Designing a minibinder against a Synechococcales nucleotidyltransferase domain

A tryptophan with isoleucines and aspartates for neighbors is the landmark of this site on the polymerase beta nucleotidyltransferase domain-containing protein from Synechococcales. Every structure and effect described here was computed rather than measured.

Target sequence: MTSFQDLRQRRHAQWLTELKQQIQAIVEREAKPPQQIYLFGSRARGDWDGLSDTDLLVVADSKGEADRWADQLLDGGLAQDVIGLDQEAWHNLPNHPSVIWRHVAREAQPLIEAGS

Starting minibinder, 69 residues: NNLYQDEEMTPERMRRREQQARDLFKKYGVSEETQERFLRELRERLLKKPFLAGVIMEPLERRIKRLMQ

Predicted structure:
């Protein structure tokens, strides 16, 4: 008999697979992809429930590019909040004066698979 | 005005952010029902994640324009 932790982990993996597929479809609309899209918040930490938000963070070469990607993710219904950061802001996030933003930097999980 | 700074969400700051939305509702002629729903959601997000206040408000005009489509 499958444990509650096993069922919970399988649900998360399936949800994550579907999210990655939806993200890939959006990213493929343009020839130049964002540098990365990260999951953060409770779904990244593992303390999620069925009502938890999906929180996404986009890193791109410029703030404008990141914001355009964030708008597409919002329009696709993939997330309730999407943060657009340029490369410099992303690099500085682990040293942000706010402990909350430092947590975001540590918990972030990449959603664009490397090695394509 | 760093969009990623922490922000304590005082009642005064909440009223100011709600007023920004109300000004845009007037600009685009948004229905009262849609205004009430948008403001309820906006308040909930600002209270839940005050550190995202700048990020939530930055796309505000774009998001309100989308309500009119």
């Amino acid at each position: 008999m499958t444990s509650f932790q096993d069922l919970r982990q399988r649900r998360h993996a399936q949800w994550l697979t579907e999210l990655k597929q939806q993200i890939q479809a959006i990213v493929e609309r343009e020839a130049k992809p964002p540098q990365q899209i990260y999951l953060f918040g409770s779904r990244a930490r593992g303390d999620w429930d069925g009502l938890s938000d999906t929180d996404l963070l986009v890193v791109a070469d410029s703030k404008g590019e990141a914001d355009r990607w964030a708008d597409q993710l919002l329009d696709g219904g993939l997330a309730q909040d999407v943060i657009g950061l340029d490369q410099e802001a992303w690099h500085n996030l682990p040293n942000h004066p706010s402990v909350i933003w430092r947590h975001v930097a540590r918990e972030a999980q990449p959603l664009i698979e490397a090695g394509s | 005005n760093n969009l990623y700074q922490d922000e304590e969400m005082t009642p005064e700051r909440m009223r100011r952010r709600e007023q920004q939305a109300r000004d845009l509702f007037k600009k685009y002629g948004v229905s009262e029902e849609t205004q009430e729903r948008f403001l309820r959601e906006l308040r909930e997000r600002l209270l839940k994640k005050p550190f995202l206040a700048g990020v939530i408000m930055e796309p505000l005009e774009r998001r309100i324009k989308r309500l009119m489509q």

All replacements were in the binder, and each mutant was compared with its parent, the best design up to that point.

1. F51P/V55Y changed a loop phenylalanine lying against target I100 and W101 and a helix 3 valine resting on target I83. Set against the parent, this mutant was a weaker predicted binder. It could not be placed reliably on the target. Losing the aromatic ring or crowding I83 could each have been responsible.

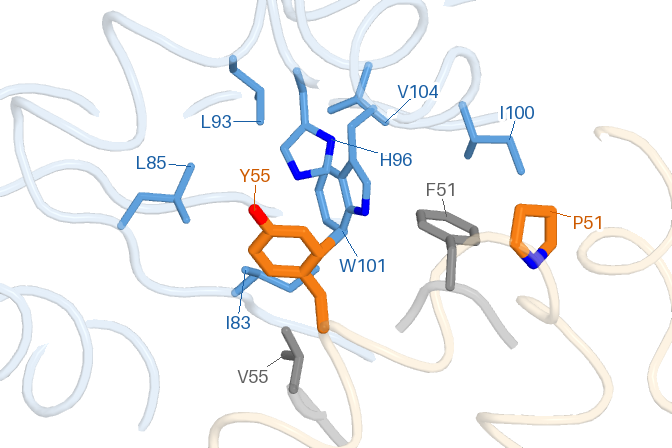
V55Y and F51P near target I83, I100 and W101, with old side chains gray, new ones orange and target residues blue. Throughout, dashed lines are the polar contacts of just the one model drawn; the text goes by what most predictions agree on, which may be fewer bonds.

2. F51Y/E58L/R62G altered the same phenylalanine and the helix 3 residues salt-bridged to target K63 and D71, respectively. The computed affinity trailed the parent's, and no dependable pose emerged. The missing charges or a helix-loosening glycine may have mattered as much as the added hydroxyl.

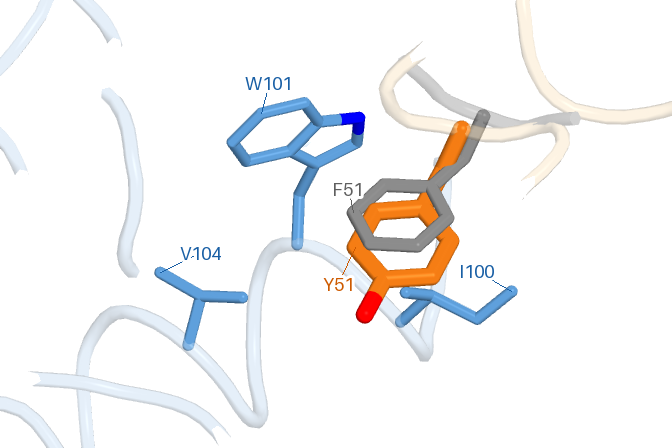
F51Y beside target I100, W101 and V104.

3. D6Q/F51I replaced a loop aspartate hydrogen-bonded to target S98, along with the ring on target I100 and W101. Owing to this pair, the modelled complex weakened. Its geometry was uncertain, but branched isoleucine may be a poor substitute for a flat ring.

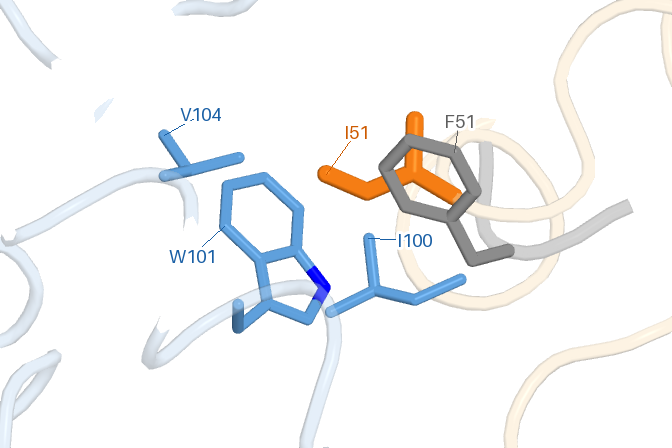
F51I beside target I100, W101 and V104.

4. K49H/R62E changed the loop lysine bridging target D53, D55 and D81 and reversed the charge facing target D71. Predicted association was disfavored relative to the parent, with no clear binding mode. Both replacements removed positive charge, which these acidic patches probably need.

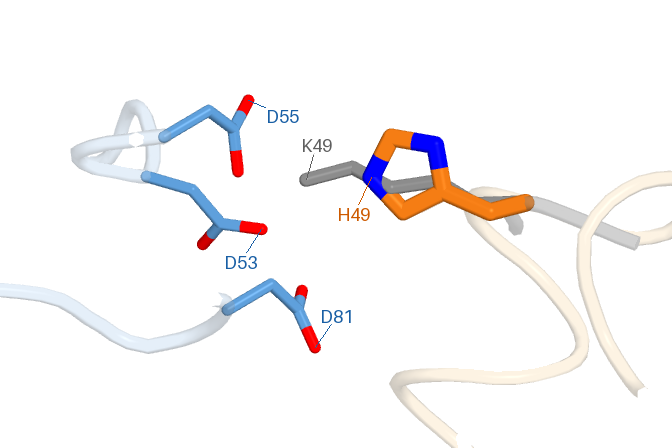
K49H, overlaid on the parent's pose, with target D53, D55 and D81.

5. Y4W/F51M/R66N involved a loop tyrosine against target L85 and W101, the phenylalanine on target I100 and W101, and a helix 3 arginine paired with target D75. The thing to know about this set is that it weakened the predicted interaction. Without a trustworthy pose, no single cause could be picked out.

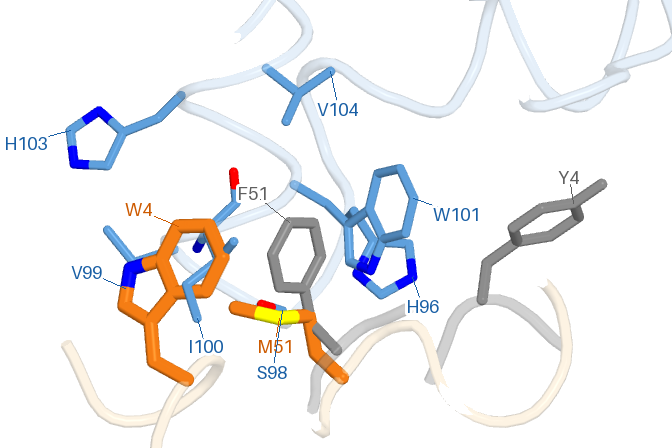
Y4W and F51M, overlaid on the parent's pose, near target H96, I100 and W101.

6. Q5R/E58K changed a loop residue grazing target H96 and a glutamate that paired with target K63 but sat near target D67. In predicted binding, the mutant was about on par with the parent, which was kept. Binder R5 found no steady partner, while K58 bridged to target D67 and now faced the like charge of K63. One attraction and repulsion had apparently been traded for another.

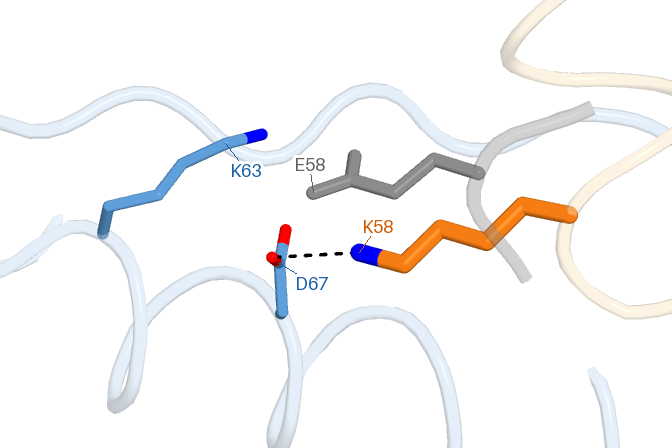
E58K with target K63 and D67.

7. F38L/P59H replaced residues in helices 2 and 3, neither in steady contact with the target. Compared with the parent, this was a far stronger predicted binder, and it became the new parent. H59 settled against target L74, while L38 stayed off the interface. The added packing, or relief from a proline within a helix, could explain the gain, though F38L may also have contributed.

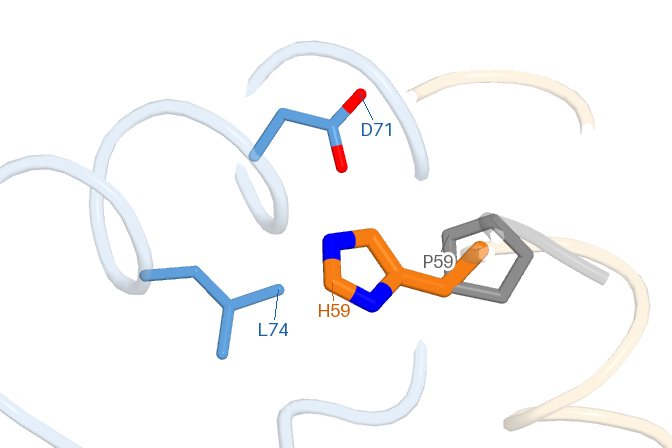
P59H with target D71 and L74.

8. Q5P/K26E/I56Y changed loop and helix 1 residues then lacking steady target contacts, plus a helix 3 isoleucine just reaching target D81. The expected affinity exceeded the parent's, and all three were carried forward. Y56 lay against D81 and hydrogen-bonded to it, P5 brushed target S98, and E26 remained uninvolved. A hydroxyl donor suits an aspartate, making Y56 the likeliest contributor, although it was not tested alone.

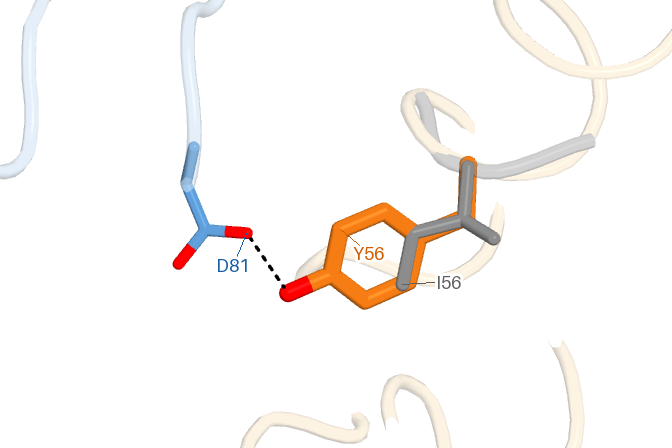
I56Y with target D81.

9. P5V/F51I exchanged the proline skimming target S98 and the ring on target I100 and W101. With these replacements, the modelled complex weakened greatly. I51 still touched both partners, and V5 grazed target H96 and S98. The contacts hardly explain so large a loss, but isoleucine may fit less closely than phenylalanine.

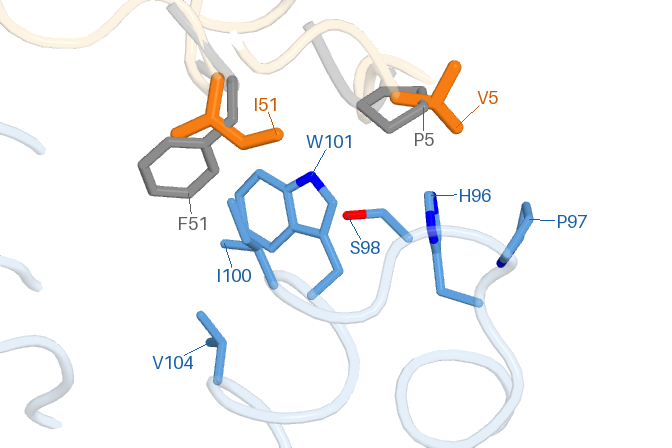
F51I and P5V near target H96, S98, I100 and W101.

10. N1Q/N2I altered the binder's N-terminus, where N1 had no steady partner and N2 only brushed target K63. Computed association was favored over the parent, so this mutant took its place. I2 now rested on target P97, plausibly adding a small hydrophobic contact, while Q1 stayed free.

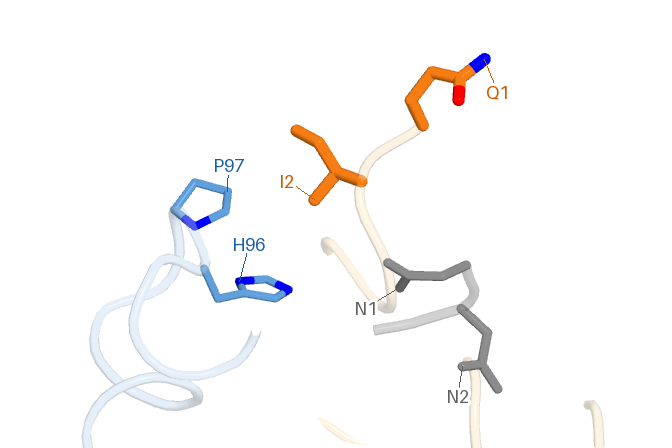
N2I and N1Q near target H96 and P97, with the old binder overlaid on the new pose.

11. L3E/D23K/K48R changed a loop leucine whose backbone bonded to target H96, a helix 1 residue off the interface, and a helix 2 lysine paired with target D53. The upshot was a weaker predicted interaction. E3 kept the backbone bond, R48 kept the salt bridge and K23 made no steady contact, so the contacts leave the loss unexplained.

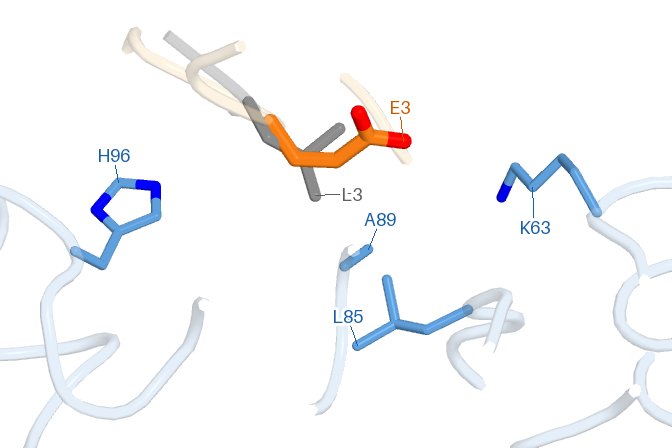
L3E with target K63, L85, A89 and H96.

12. L3Y/L52D replaced that same leucine and another loop leucine nestled against target D81, I83 and W101. In modelled binding, the mutant was far inferior to the parent and had no reliable pose. An aspartate at 52 would presumably bury a charge against nonpolar side chains while repelling D81.

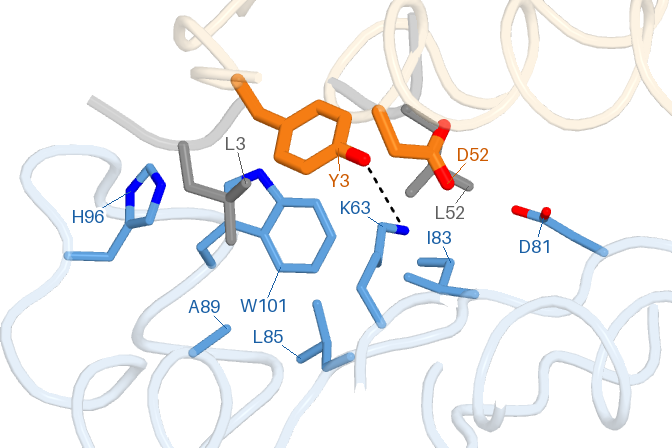
L52D and L3Y near target D81, I83, H96 and W101.

13. K49N/R62H removed the lysine serving target D53, D55 and D81 and the arginine that by now bridged target D67 and D71. Next to the parent, this was a far weaker predicted binder. Its placement was unresolved. As in mutant 4, lost charge pairing is the likely cause, since histidine is mostly neutral, but the two positions cannot be separated.

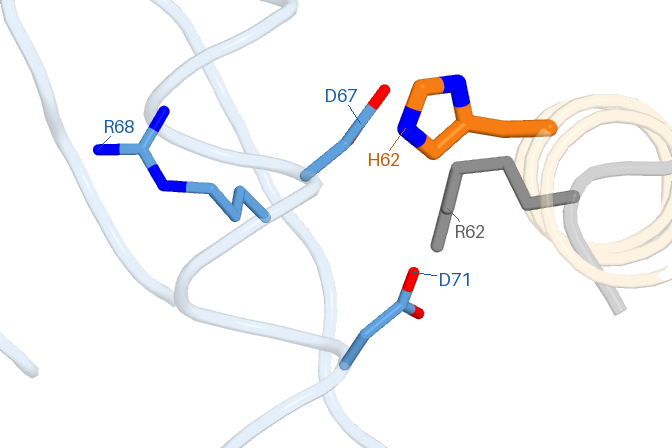
R62H with target D67, R68 and D71.

14. L3F/R45H changed the leucine bonded to target H96 and a helix 2 arginine that held target D81 and the backbone of Q80. The predicted affinity fell short of the parent's. F3 gained packing against target L85, A89, L93 and H96, but H45 scarcely reached its old partners, and binder Y56 lost its hydrogen bond to D81. The polar losses seem to have outweighed the extra packing.

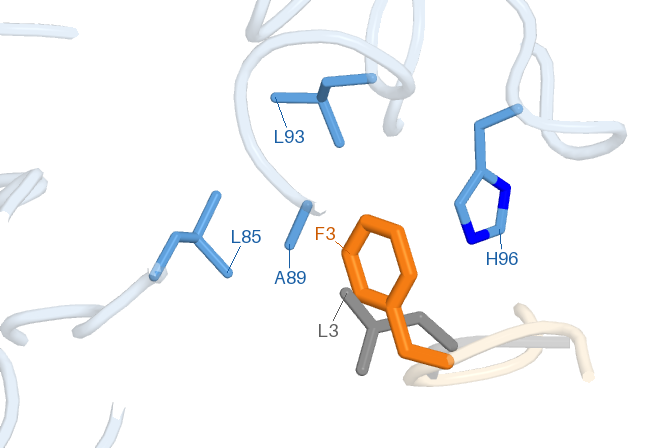
L3F with target L85, A89, L93 and H96.

15. K48H/R62Y/R66G replaced the lysine at target D53, the arginine at target D67 and D71, and the arginine now also at D71. As a result, the computed complex weakened sharply, leaving no credible pose. Stripping positive charge from both acidic patches was the probable cause, perhaps compounded by glycine in helix 3.

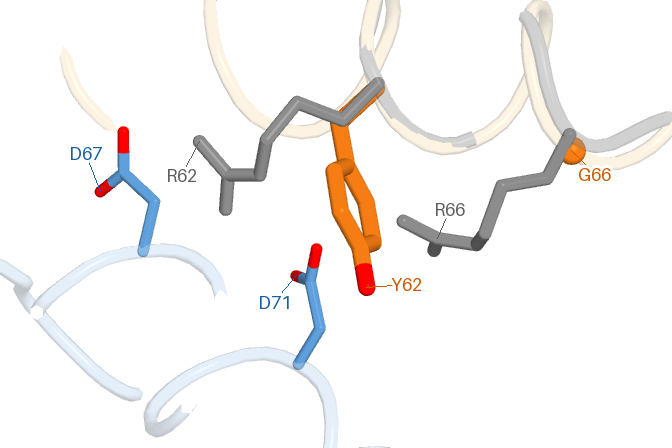
R62Y and R66G, overlaid on the parent's pose, with target D67 and D71.

16. Y4S/E7V changed a tyrosine that hydrogen-bonded to target K63 and leaned on W101, and a loop glutamate bonded to target S98. Predicted association was roughly on par with the parent, which stayed. S4 preserved the tyrosine's backbone hydrogen bond to W101, V7 met target I100, and binder L3 packed against target H96 and W101. These contacts may have offset the lost ones.

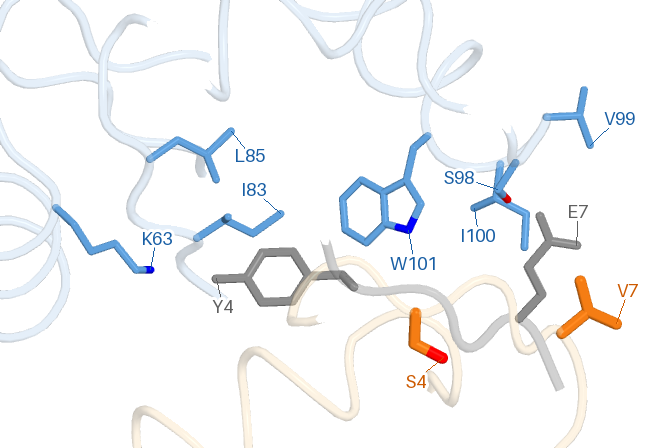
Y4S and E7V near target K63, S98, I100 and W101.

17. E7A/K48I/F51V replaced the glutamate at target S98, the lysine at target D53 and the ring on target I100 and W101. The main point is that the modelled interaction became much weaker. The binder shifted, A7 and I48 had no steady partners, and V51 reached only I100. Binder Y4 also lost its backbone bond to W101, suggesting that several anchors had loosened together.

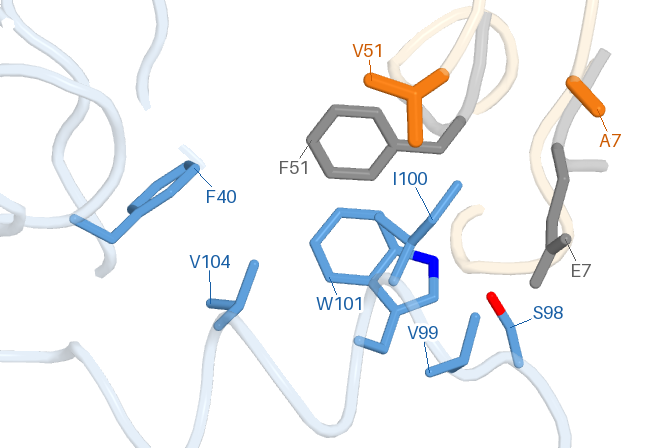
F51V and E7A near target S98, I100 and W101.

18. K49H/F51W changed the lysine among target D53, D55 and D81 and enlarged the ring on target I100 and W101. In expected binding, the mutant was far inferior to the parent. W51 kept both partners and added target V104, whereas H49 offered just a hydrogen bond to D81. The vanished salt bridges are the likelier cause, though an oversized ring cannot be excluded.

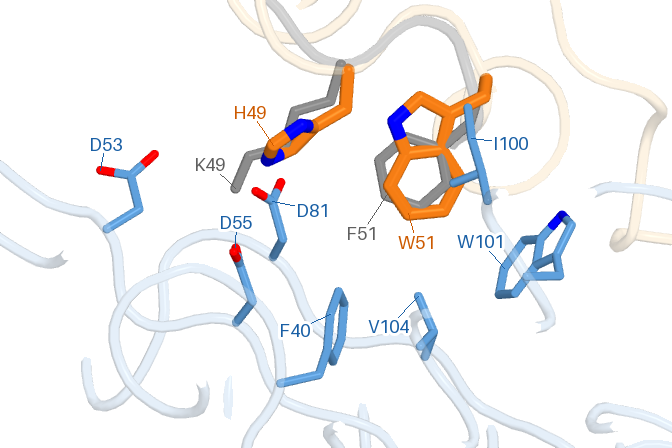
F51W and K49H near target D53, D55, D81, I100 and W101.

The best design was mutant 10, which carried N1Q/N2I/Q5P/K26E/F38L/I56Y/P59H and was predicted to bind far better than the start, in a confidently modelled pose.

Final sequence: QILYPDEEMTPERMRRREQQARDLFEKYGVSEETQERLLRELRERLLKKPFLAGVYMEHLERRIKRLMQ

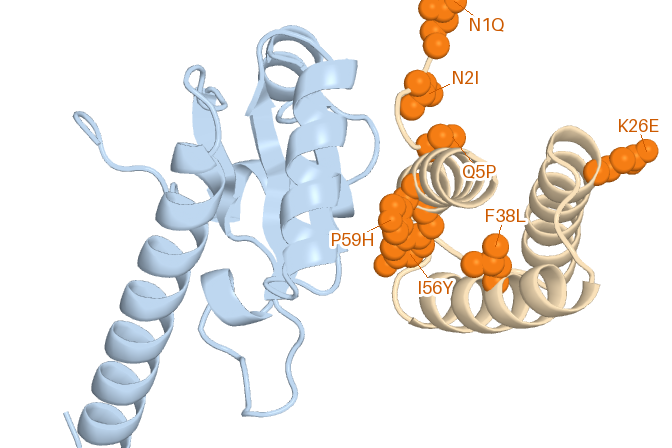
The whole final complex, with the target pale blue, the binder pale orange and side chains that differ from the start as orange spheres.

The predictions favor a binder with a hydrophobic center flanked by positive charge. In the center, binder F51, L52 and V55 cover target I83, I100 and W101. On one flank, binder R45, K48 and K49 meet target D53, D55 and D81, and on the other, R62 and R66 meet target D67 and D71. The gains came with tyrosine at 56 bonding to target D81, histidine in place of proline at 59 against target L74, and isoleucine at 2 on target P97, each introduced alongside other replacements. Binder position 58 accepted either charge, and positions 4 and 7 tolerated a joint change that kept the backbone bond to target W101.

The predictions argue against neutralizing or reversing the basic residues, putting an acid at 52, or replacing F51. Every mutant lacking that phenylalanine fared worse, although all carried other changes too. Extra packing did not rescue the mutants that gave up salt bridges around target D81.